# Side-chain choices in an antibody Fv designed against OPG204

The target was a protein annotated as soluble interferon alpha/beta receptor OPG204, from Salmonidae, and the sequence used may represent a single domain. Its binding site spanned several strands, the adjoining loops and a short helical segment.

Target sequence: MKLTISLTDNTEVPSPRIIQPIRSRIGAVLGKRLVIDCKADPGLPDDFTLVYWLVNGTFPEVAYTDGRVSETEESVSEDGRVIQRSLVFKSVTAEDFRSTFTCVINSPAGLDQRTVTLMANHKAIFPPLSPTPNTKPRREQ

Starting Fv, heavy and light variable domains: VH: QVQLVQSGAEVKKPGSSVKVSCKASGYTFTKYSISWVRQAPGQGLEWIGGIRPRYNTTNYNAKFQGRVTITVDKSTTTAYMELSSLRSEDTAVYFCARIWITKPGRQFDVWGQGTTVTVSS VL: DIQMTQSPSSLSASVGDRVTITCKASQSILIPLAWYQQKPGKAPKFLIYAASKLESGVPDRFSGSGSGTDFTLTISSLQPEDFATYFCQQTVLYPLTFGQGTKLEIK

Folding the sequences together gives this model.
């Protein structure tokens, strides 16, 4: 059983928090370019904060040695309150709809992460992917 | 060019304190964090904690919480680690090291030469 | 805390041999793993980050691989200067933790 003692050691320092993505499913079109933004609040402006993407638990440069899917450089907003790193697909493939994409922010104060999957938009010819399949596709929200 | 130079060896009695210094040069001191890592004789490496000089913020391994204090003096570009209530099992070489943060992680690209602390009665 | 367990604890090999050292994490750390070389009486020397990327100036006979919980450091053709103790480090979660070390001795 975990006690709250480690949390009290960090209660004065805000934990990092993912702001985007908001939704767990991201619309995508087979064969088209896609950009998924990860935006996060680091809690404190510092150099210890890491923002990065994972694909099925591995780094994009390991999963996509040809560079079809890659990360942007990290950028920081003018006020230091938003750190961003985006995942860029030169072209969406069918396999991407069976993959999970996780944005991670990690600082000395904590860890936050957000996982998304791709959902086929109009014209897509293969079914939506887990974890929350849509059994009756309609015009999307 | 980038260097971390530590203070000399210490011999201490149980129950006392030790303060080790780490003078940084060759880079912008406030751009990098400094950690302390120790190595008991014949043993592996153990992370003690670190400090960000820019914000004077510390992060400690819970094992050492309450006994360790890490500080910096920006004017002399020097980091300090003080370990109190010393025991014989605190006998070790204490290293300071600069954290290099890459997108995947936090690793130590530059190390000080080490400071031997011996705790004996 | 994430425990890092190396094997073997020590290893004897001849110049020219291919040697392999393994490092196992107590839970998945994905990829961000570093390797260090330490010679007696010296500070550790940074070799590899992100499991497989060599630091500048590290000879290409060194290589790293693995992901998740199982990682490997390989020296393809052992040289006399490679006699040292090798440590892995998980670089993702606090507290940062190291393997217990593998001592490589030259026969």
């Amino acid at each position: 059983m975990k006690l709250t003692i480690s949390l009290t050691d960090n209660t004065e320092v805000p934990s990092p928090r993912i702001i985007q993505p908001i939704r767990s499913r991201i619309g995508a079109v087979l064969g088209k370019r896609l950009v998924i933004d990860c935006k996060a609040d680091p809690g404190l402006p510092d150099d210890f904060t890491l923002v990065y993407w994972l694909v099925n638990g591995t780094f994009p440069e390991v999963a996509y040695t040809d560079g079809r899917v890659s990360e942007t450089e990290e950028s920081v907003s003018e006020d230091g309150r938003v750190i961003q790193r985006s995942l860029v697909f030169k072209s969406v493939t069918a396999e991407d709809f069976r993959s999970t994409f996780t944005c991670v922010i990690n600082s000395p104060a904590g860890l936050d992460q957000r996982t998304v999957t791709l959902m086929a938009n109009h014209k897509a010819i293969f079914p939506p992917l887990s974890p929350t399949p849509n059994t009756k596709p309609r015009r999307e929200q | 060019q980038v260097q971390l130079v530590q203070s000399g060896a210490e011999v201490k009695k149980p129950g006392s304190s030790v303060k080790v210094s780490c003078k940084a040069s060759g880079y912008t001191f406030t751009k990098y964090s400094i950690s302390w890592v120790r190595q008991a004789p014949g043993q592996g490496l153990e992370w003690i904690g670190g400090i960000r000089p820019r914000y004077n913020t510390t992060n400690y391994n819970a094992k050492f919480q309450g006994r360790v204090t890490i500080t910096v003096d920006k004017s002399t570009t020097t980091a300090y680690m003080e370990l109190s209530s010393l025991r014989s099992e605190d006998t070790a070489v204490y290293f300071c090291a600069r954290i290099w943060i890459t997108k995947p992680g936090r690793q130590f690209d530059v190390w000080g030469q080490g400071t031997t602390v011996t705790v004996s009665s | 805390d994430i425990q890092m367990t190396q094997s073997p604890s020590s290893l004897s090999a001849s110049v020219g041999d291919r040697v392999t050292i393994t490092c196992k994490a107590s839970q998945s750390i994905l990829i961000p793993l570093a390797w260090y070389q330490q010679k007696p009486g010296k500070a550790p020397k940074f070799l590899i980050y992100a499991a497989s990327k060599l630091e500048s100036g590290v000879p290409d006979r060194f290589s790293g691989s693995g992901s998740g919980t199982d990682f490997t450091l390989t020296i393809s053709s052992l040289q006399p200067e490679d006699f040292a103790t090798y440590f892995c480090q998980q670089t993702v979660l606090y507290p940062l933790t190291f393997g217990q070390g593998t001592k490589l001795e030259i026969k």

The site included an acidic loop bearing D46, D47 and the aromatic F48, a second aromatic at F59, and the glutamates E61, E71 and E74. Target residues carry no prefix, while H: and L: mark the binder's heavy and light chains. Numbering is sequential along each chain and follows no antibody scheme.

All structures and outcomes were computed, and none was tested by experiment. Each variant was compared with the parent sequence, meaning the best design up to that point.

## The loops around target F48 and F59

Variant 1 combined H:R52->L with L:Y94->N, after which the binder showed parity in predicted affinity with the parent sequence. In CDR-H2, leucine kept the arginine's contact with F48 but gave up its salt bridge to D47. In CDR-L3, asparagine stayed against P108 and added a hydrogen bond between their backbones. The pose shifted, bringing the heavy chain against E140 and Q141 while H:R106 lost its hydrogen bonds to the target backbone. Gains and losses may have cancelled, and neither mutation was kept.

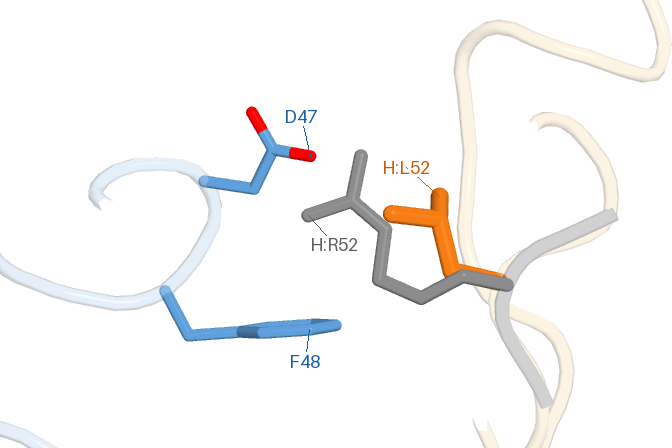
H:R52->L is shown near target D47 and F48, with the old binder superposed on the new pose, the old side chain gray, the new one orange and target residues blue. The close-ups each come from a single predicted structure, whose polar contacts are dashed; the discussion ignores those that don't recur across predictions.

Introduced into CDR-H3 in variant 2, H:I99->L gave a computed affinity that was conserved. Neither isomer made a lasting contact with the target, so the interface probably had little opportunity to register the change in branching. Isoleucine was retained.

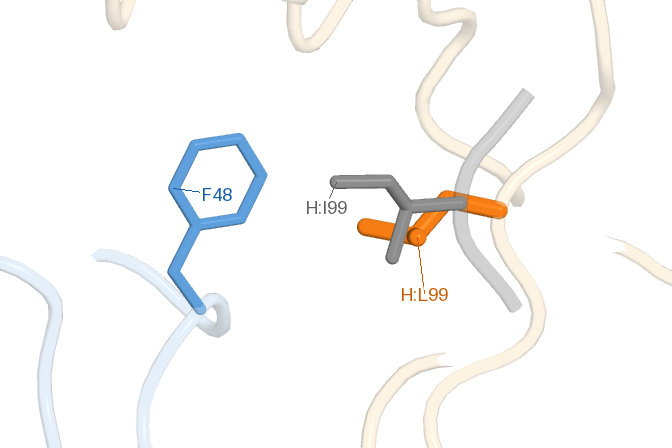
H:I99->L is shown with target F48.

In variant 3, H:R52->I had a neutral influence on predicted binding. The pose moved, and isoleucine lay against F48 with no salt bridge to D47. This suggested that the arginine's charge pair brought little net benefit, as can happen when pairing barely repays the cost of removing water from the charges. The parent sequence stood.

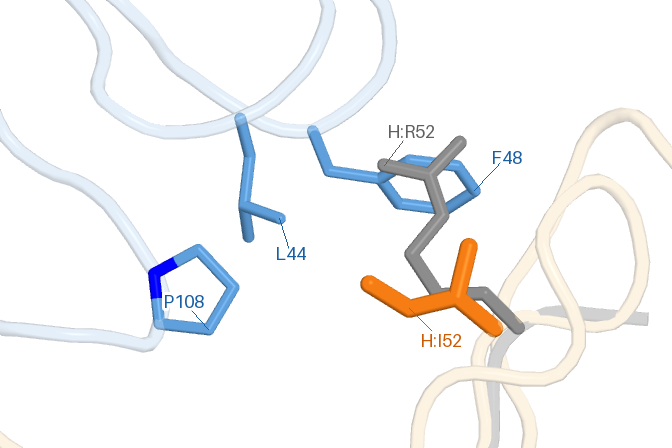
H:R52->I is shown with target L44, F48 and P108, with the old binder superposed on the new pose.

With L:I31->M in CDR-L1, variant 4 was predicted to bind just as tightly. Isoleucine had touched T58 and F59, whereas methionine touched only F59. A hydrophobic neighbor for that ring seemed sufficient, and the mutation was not carried forward.

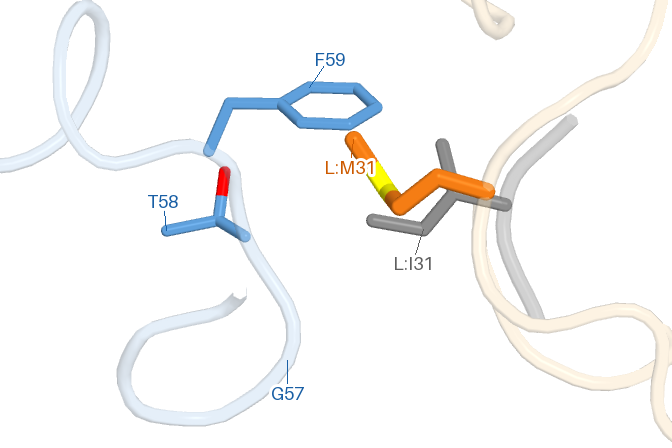
L:I31->M is shown with target G57, T58 and F59, with the old binder overlaid on the new pose.

After H:T30->H in CDR-H1, variant 5 matched the parent sequence in modelled affinity. Neither threonine nor the larger histidine engaged the target consistently, which likely explained the indifference. Threonine stayed.

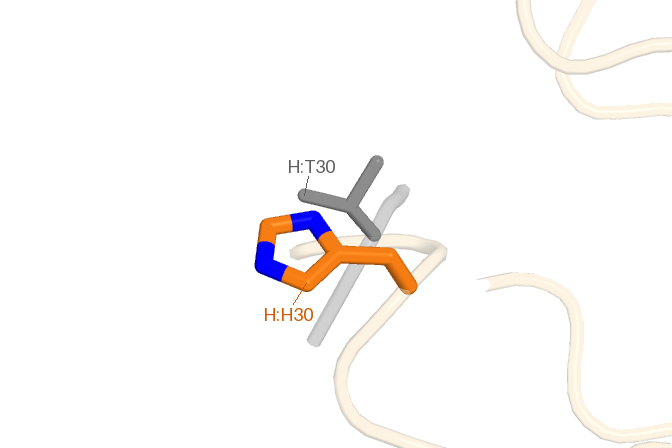
H:T30->H is shown with no target residue near enough to draw.

## CDR-H3 and CDR-H2 along the acidic surface

In variant 6, H:I101->K in CDR-H3 gave an improved predicted affinity. Isoleucine had offered only nonpolar contact with F48 and L50. Lysine lay along D47, T49 and L50, donated a hydrogen bond to the T49 backbone and formed a salt bridge with E74. As the pose adjusted, H:S33 gained a backbone hydrogen bond with D47, and L:Y94 met F48. A hydrocarbon stem ending in a positive charge appeared well suited to this partly hydrophobic, partly acidic surface. The variant became the parent sequence.

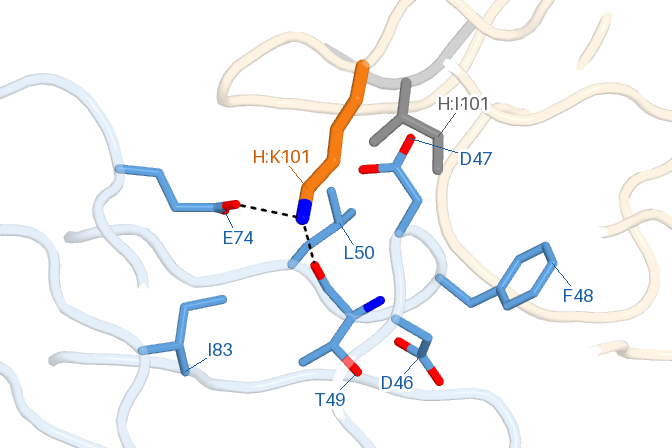
H:I101->K is shown among target D46, D47, F48, T49, L50, E74 and I83.

In variant 7, H:G50->M within CDR-H2 disfavored binding in the model. Glycine had only grazed F48, and methionine rested against it. However, the pose shifted, breaking the hydrogen bond between H:S33 and D47 and separating H:Y55 from P45. The added bulk probably took up room that the target loop needed, so one new contact came at the expense of its neighbors. Glycine was kept.

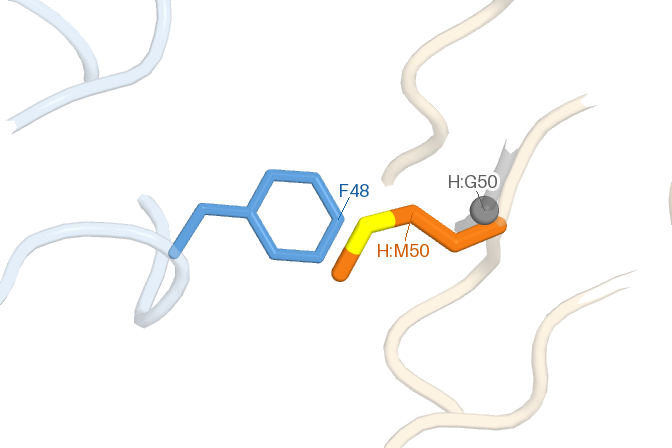
H:G50->M is shown beside target F48.

With H:K101->R, variant 8 was predicted to bind less tightly. Arginine preserved the salt bridge to E74 but lost the hydrogen bond to the T49 backbone and the packing along D47, T49 and L50. In the altered pose, L:L30 reached V104 and L:V92 reached N106, while H:K103 left Y52. Positive charge alone was apparently insufficient, perhaps because the broad guanidinium group could not sit where the compact amine had. Lysine remained.

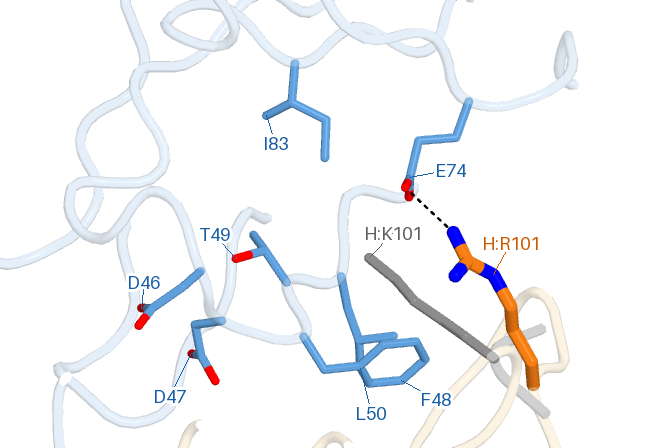
H:K101->R is shown among target D46, D47, F48, T49, L50, E74 and I83.

After H:P104->F in CDR-H3, variant 9 showed a gain in computed affinity. Both residues contacted F59, but phenylalanine could offer that ring a broad aromatic surface. Removing proline may also have let the loop settle differently, since H:K101 gained contact with F48 and H:K103 lost contact with Y52. In CDR-H2, H:Y55 also came against D46. The mutation joined the parent sequence.

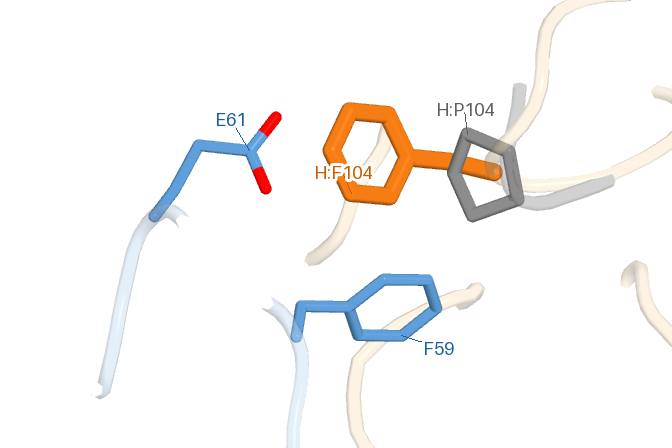
H:P104->F is shown with target F59 and E61.

Introduced in variant 10, H:R52->S gave a greatly improved predicted affinity. By this stage the arginine lay against D46 and F48 without its original salt bridge. Serine fitted against D46 and D47 and formed a hydrogen bond to D47. Nearby, H:T57 bonded to the P45 backbone and touched D46, and H:Y55 reached G80, although H:K101 lost its packing on D47 and T49.

A small polar residue plausibly let CDR-H2 draw closer to the acidic loop. The bulkier leucine and isoleucine could not have supplied that side-chain hydrogen bond, though they had been tested in an earlier parent sequence. Serine was carried forward.

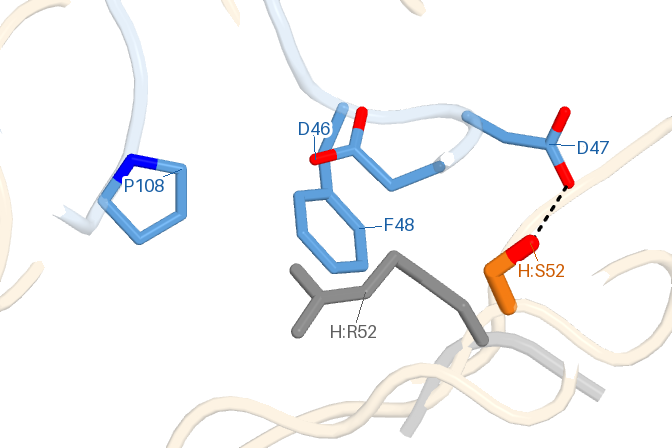
H:R52->S is shown with target D46, D47, F48 and P108.

In variant 11, H:K101->M disfavored predicted binding. Methionine lay along D47, F48, T49 and L50, and L:Y94 gained contact with S107, but the E74 salt bridge and T49 hydrogen bond disappeared. Broader packing apparently could not replace them. Of the residues tried here, only lysine made both polar interactions, and it was retained.

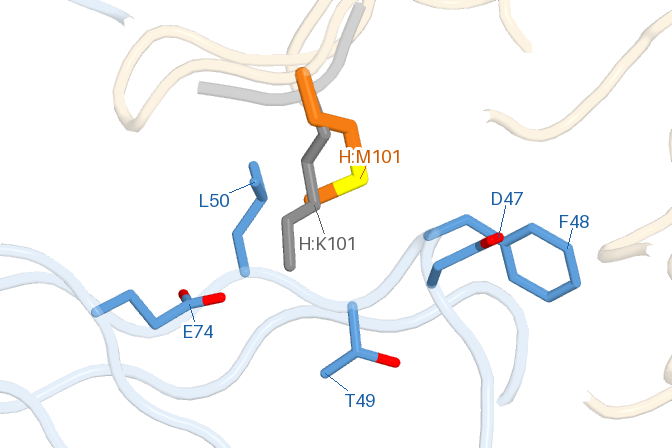
H:K101->M is shown with target D47, F48, T49, L50 and E74.

## CDR-H1 and the light-chain face

With H:Y32->S in CDR-H1, variant 12 was expected to bind about as tightly as the parent sequence. Tyrosine had leaned on R139 and E140 and hydrogen-bonded to the E140 backbone, whereas serine merely brushed D47. The lost contacts lay near the end of the target sequence, where a possibly mobile tail may have offered little support. The mutation was not adopted.

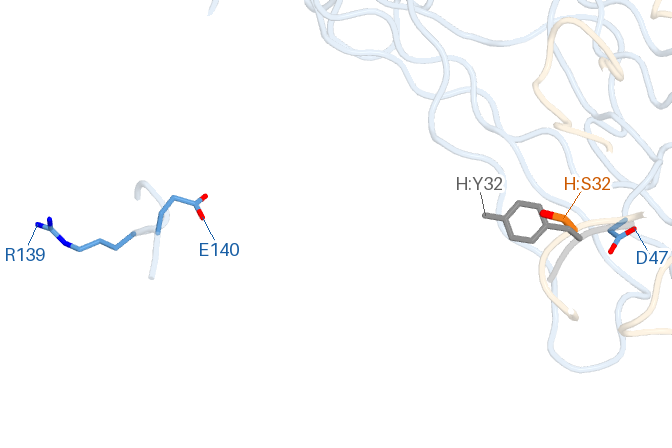
H:Y32->S is shown with target D47, R139 and E140.

Variant 13 paired L:P32->M in CDR-L1 with L:V92->Y in CDR-L3 and showed a gain in predicted affinity. Methionine contacted F59 as proline had, and tyrosine kept the valine's backbone hydrogen bond with N106. Elsewhere, L:Y94 gained contact with F48 and H:T57 lost contact with D46. The larger side chains may have filled the interface better, but the contacts did not clearly explain the gain, and neither mutation could be credited alone. Both entered the parent sequence.

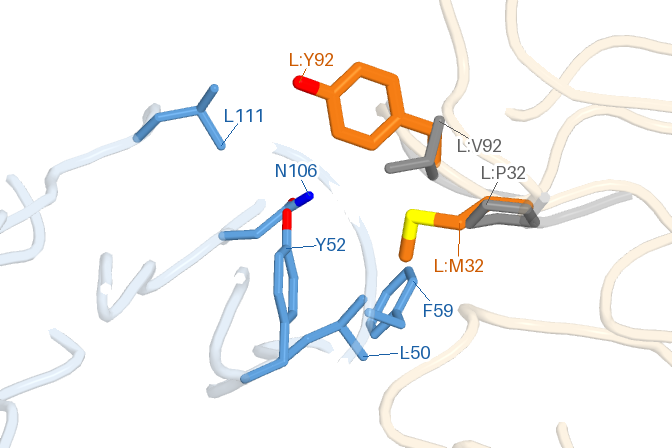
L:V92->Y and L:P32->M are shown with target L50, Y52, F59, N106 and L111.

Introduced into CDR-L1 in variant 14, L:L30->T left the modelled affinity essentially unchanged. Leucine had rested on L54 and F59, while the shorter threonine only skimmed G57 and F59. The loss may have been tolerated because other binder residues already surrounded F59. Leucine was kept.

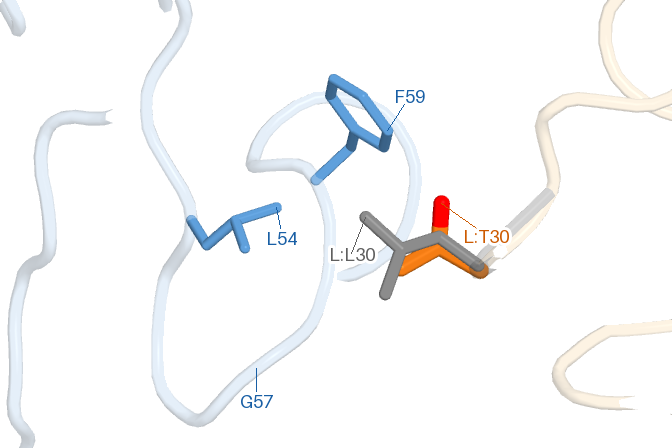
L:L30->T is shown with target L54, G57 and F59.

## The interface as a whole

The best design was variant 13, which carried H:R52->S, H:I101->K, H:P104->F, L:P32->M and L:V92->Y. Its predicted binding was far better than that of the starting Fv, and its interface was modelled with confidence.

Final sequence: VH: QVQLVQSGAEVKKPGSSVKVSCKASGYTFTKYSISWVRQAPGQGLEWIGGISPRYNTTNYNAKFQGRVTITVDKSTTTAYMELSSLRSEDTAVYFCARIWKTKFGRQFDVWGQGTTVTVSS VL: DIQMTQSPSSLSASVGDRVTITCKASQSILIMLAWYQQKPGKAPKFLIYAASKLESGVPDRFSGSGSGTDFTLTISSLQPEDFATYFCQQTYLYPLTFGQGTKLEIK

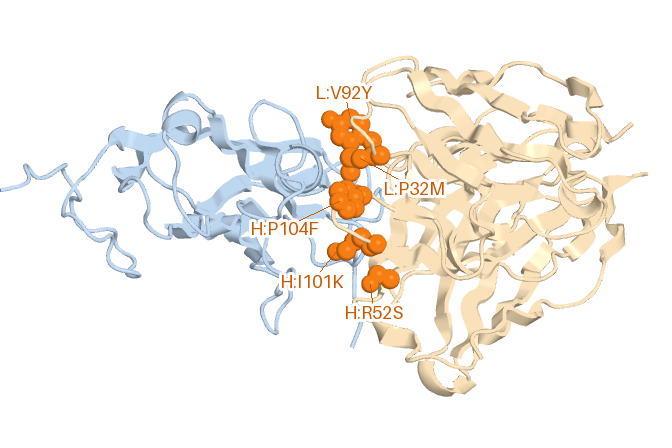
The final complex is shown with the target pale blue, the binder pale orange and the side chains that differ from the start as orange spheres.

Along the acidic loop, the predictions favored well-placed polar groups. These were a small hydrogen-bonding serine at H:52 facing D47, and a lysine at H:101 reaching both the T49 backbone and E74. At F59 they favored hydrophobic enclosure, with an aromatic ring at H:104 alongside nonpolar CDR-L1 residues. L:M32 and L:Y92 were supported only as a pair.

Other contacts came from positions that were never varied, so their preferences remained untested. H:K103 and L:K53 paired with E71 and E61, respectively, H:R106 hydrogen-bonded to N106 and the F48 backbone, and H:Y55 and H:T57 held the loop around P45.

Mutations at H:30, H:32, H:99, L:30 and L:31 made little computed difference, and branched hydrophobic residues at H:52 brought no benefit. The predictions argued against replacing glycine at H:50 with a bulky residue, and against substitutes for lysine at H:101 that preserved only its charge or only its packing.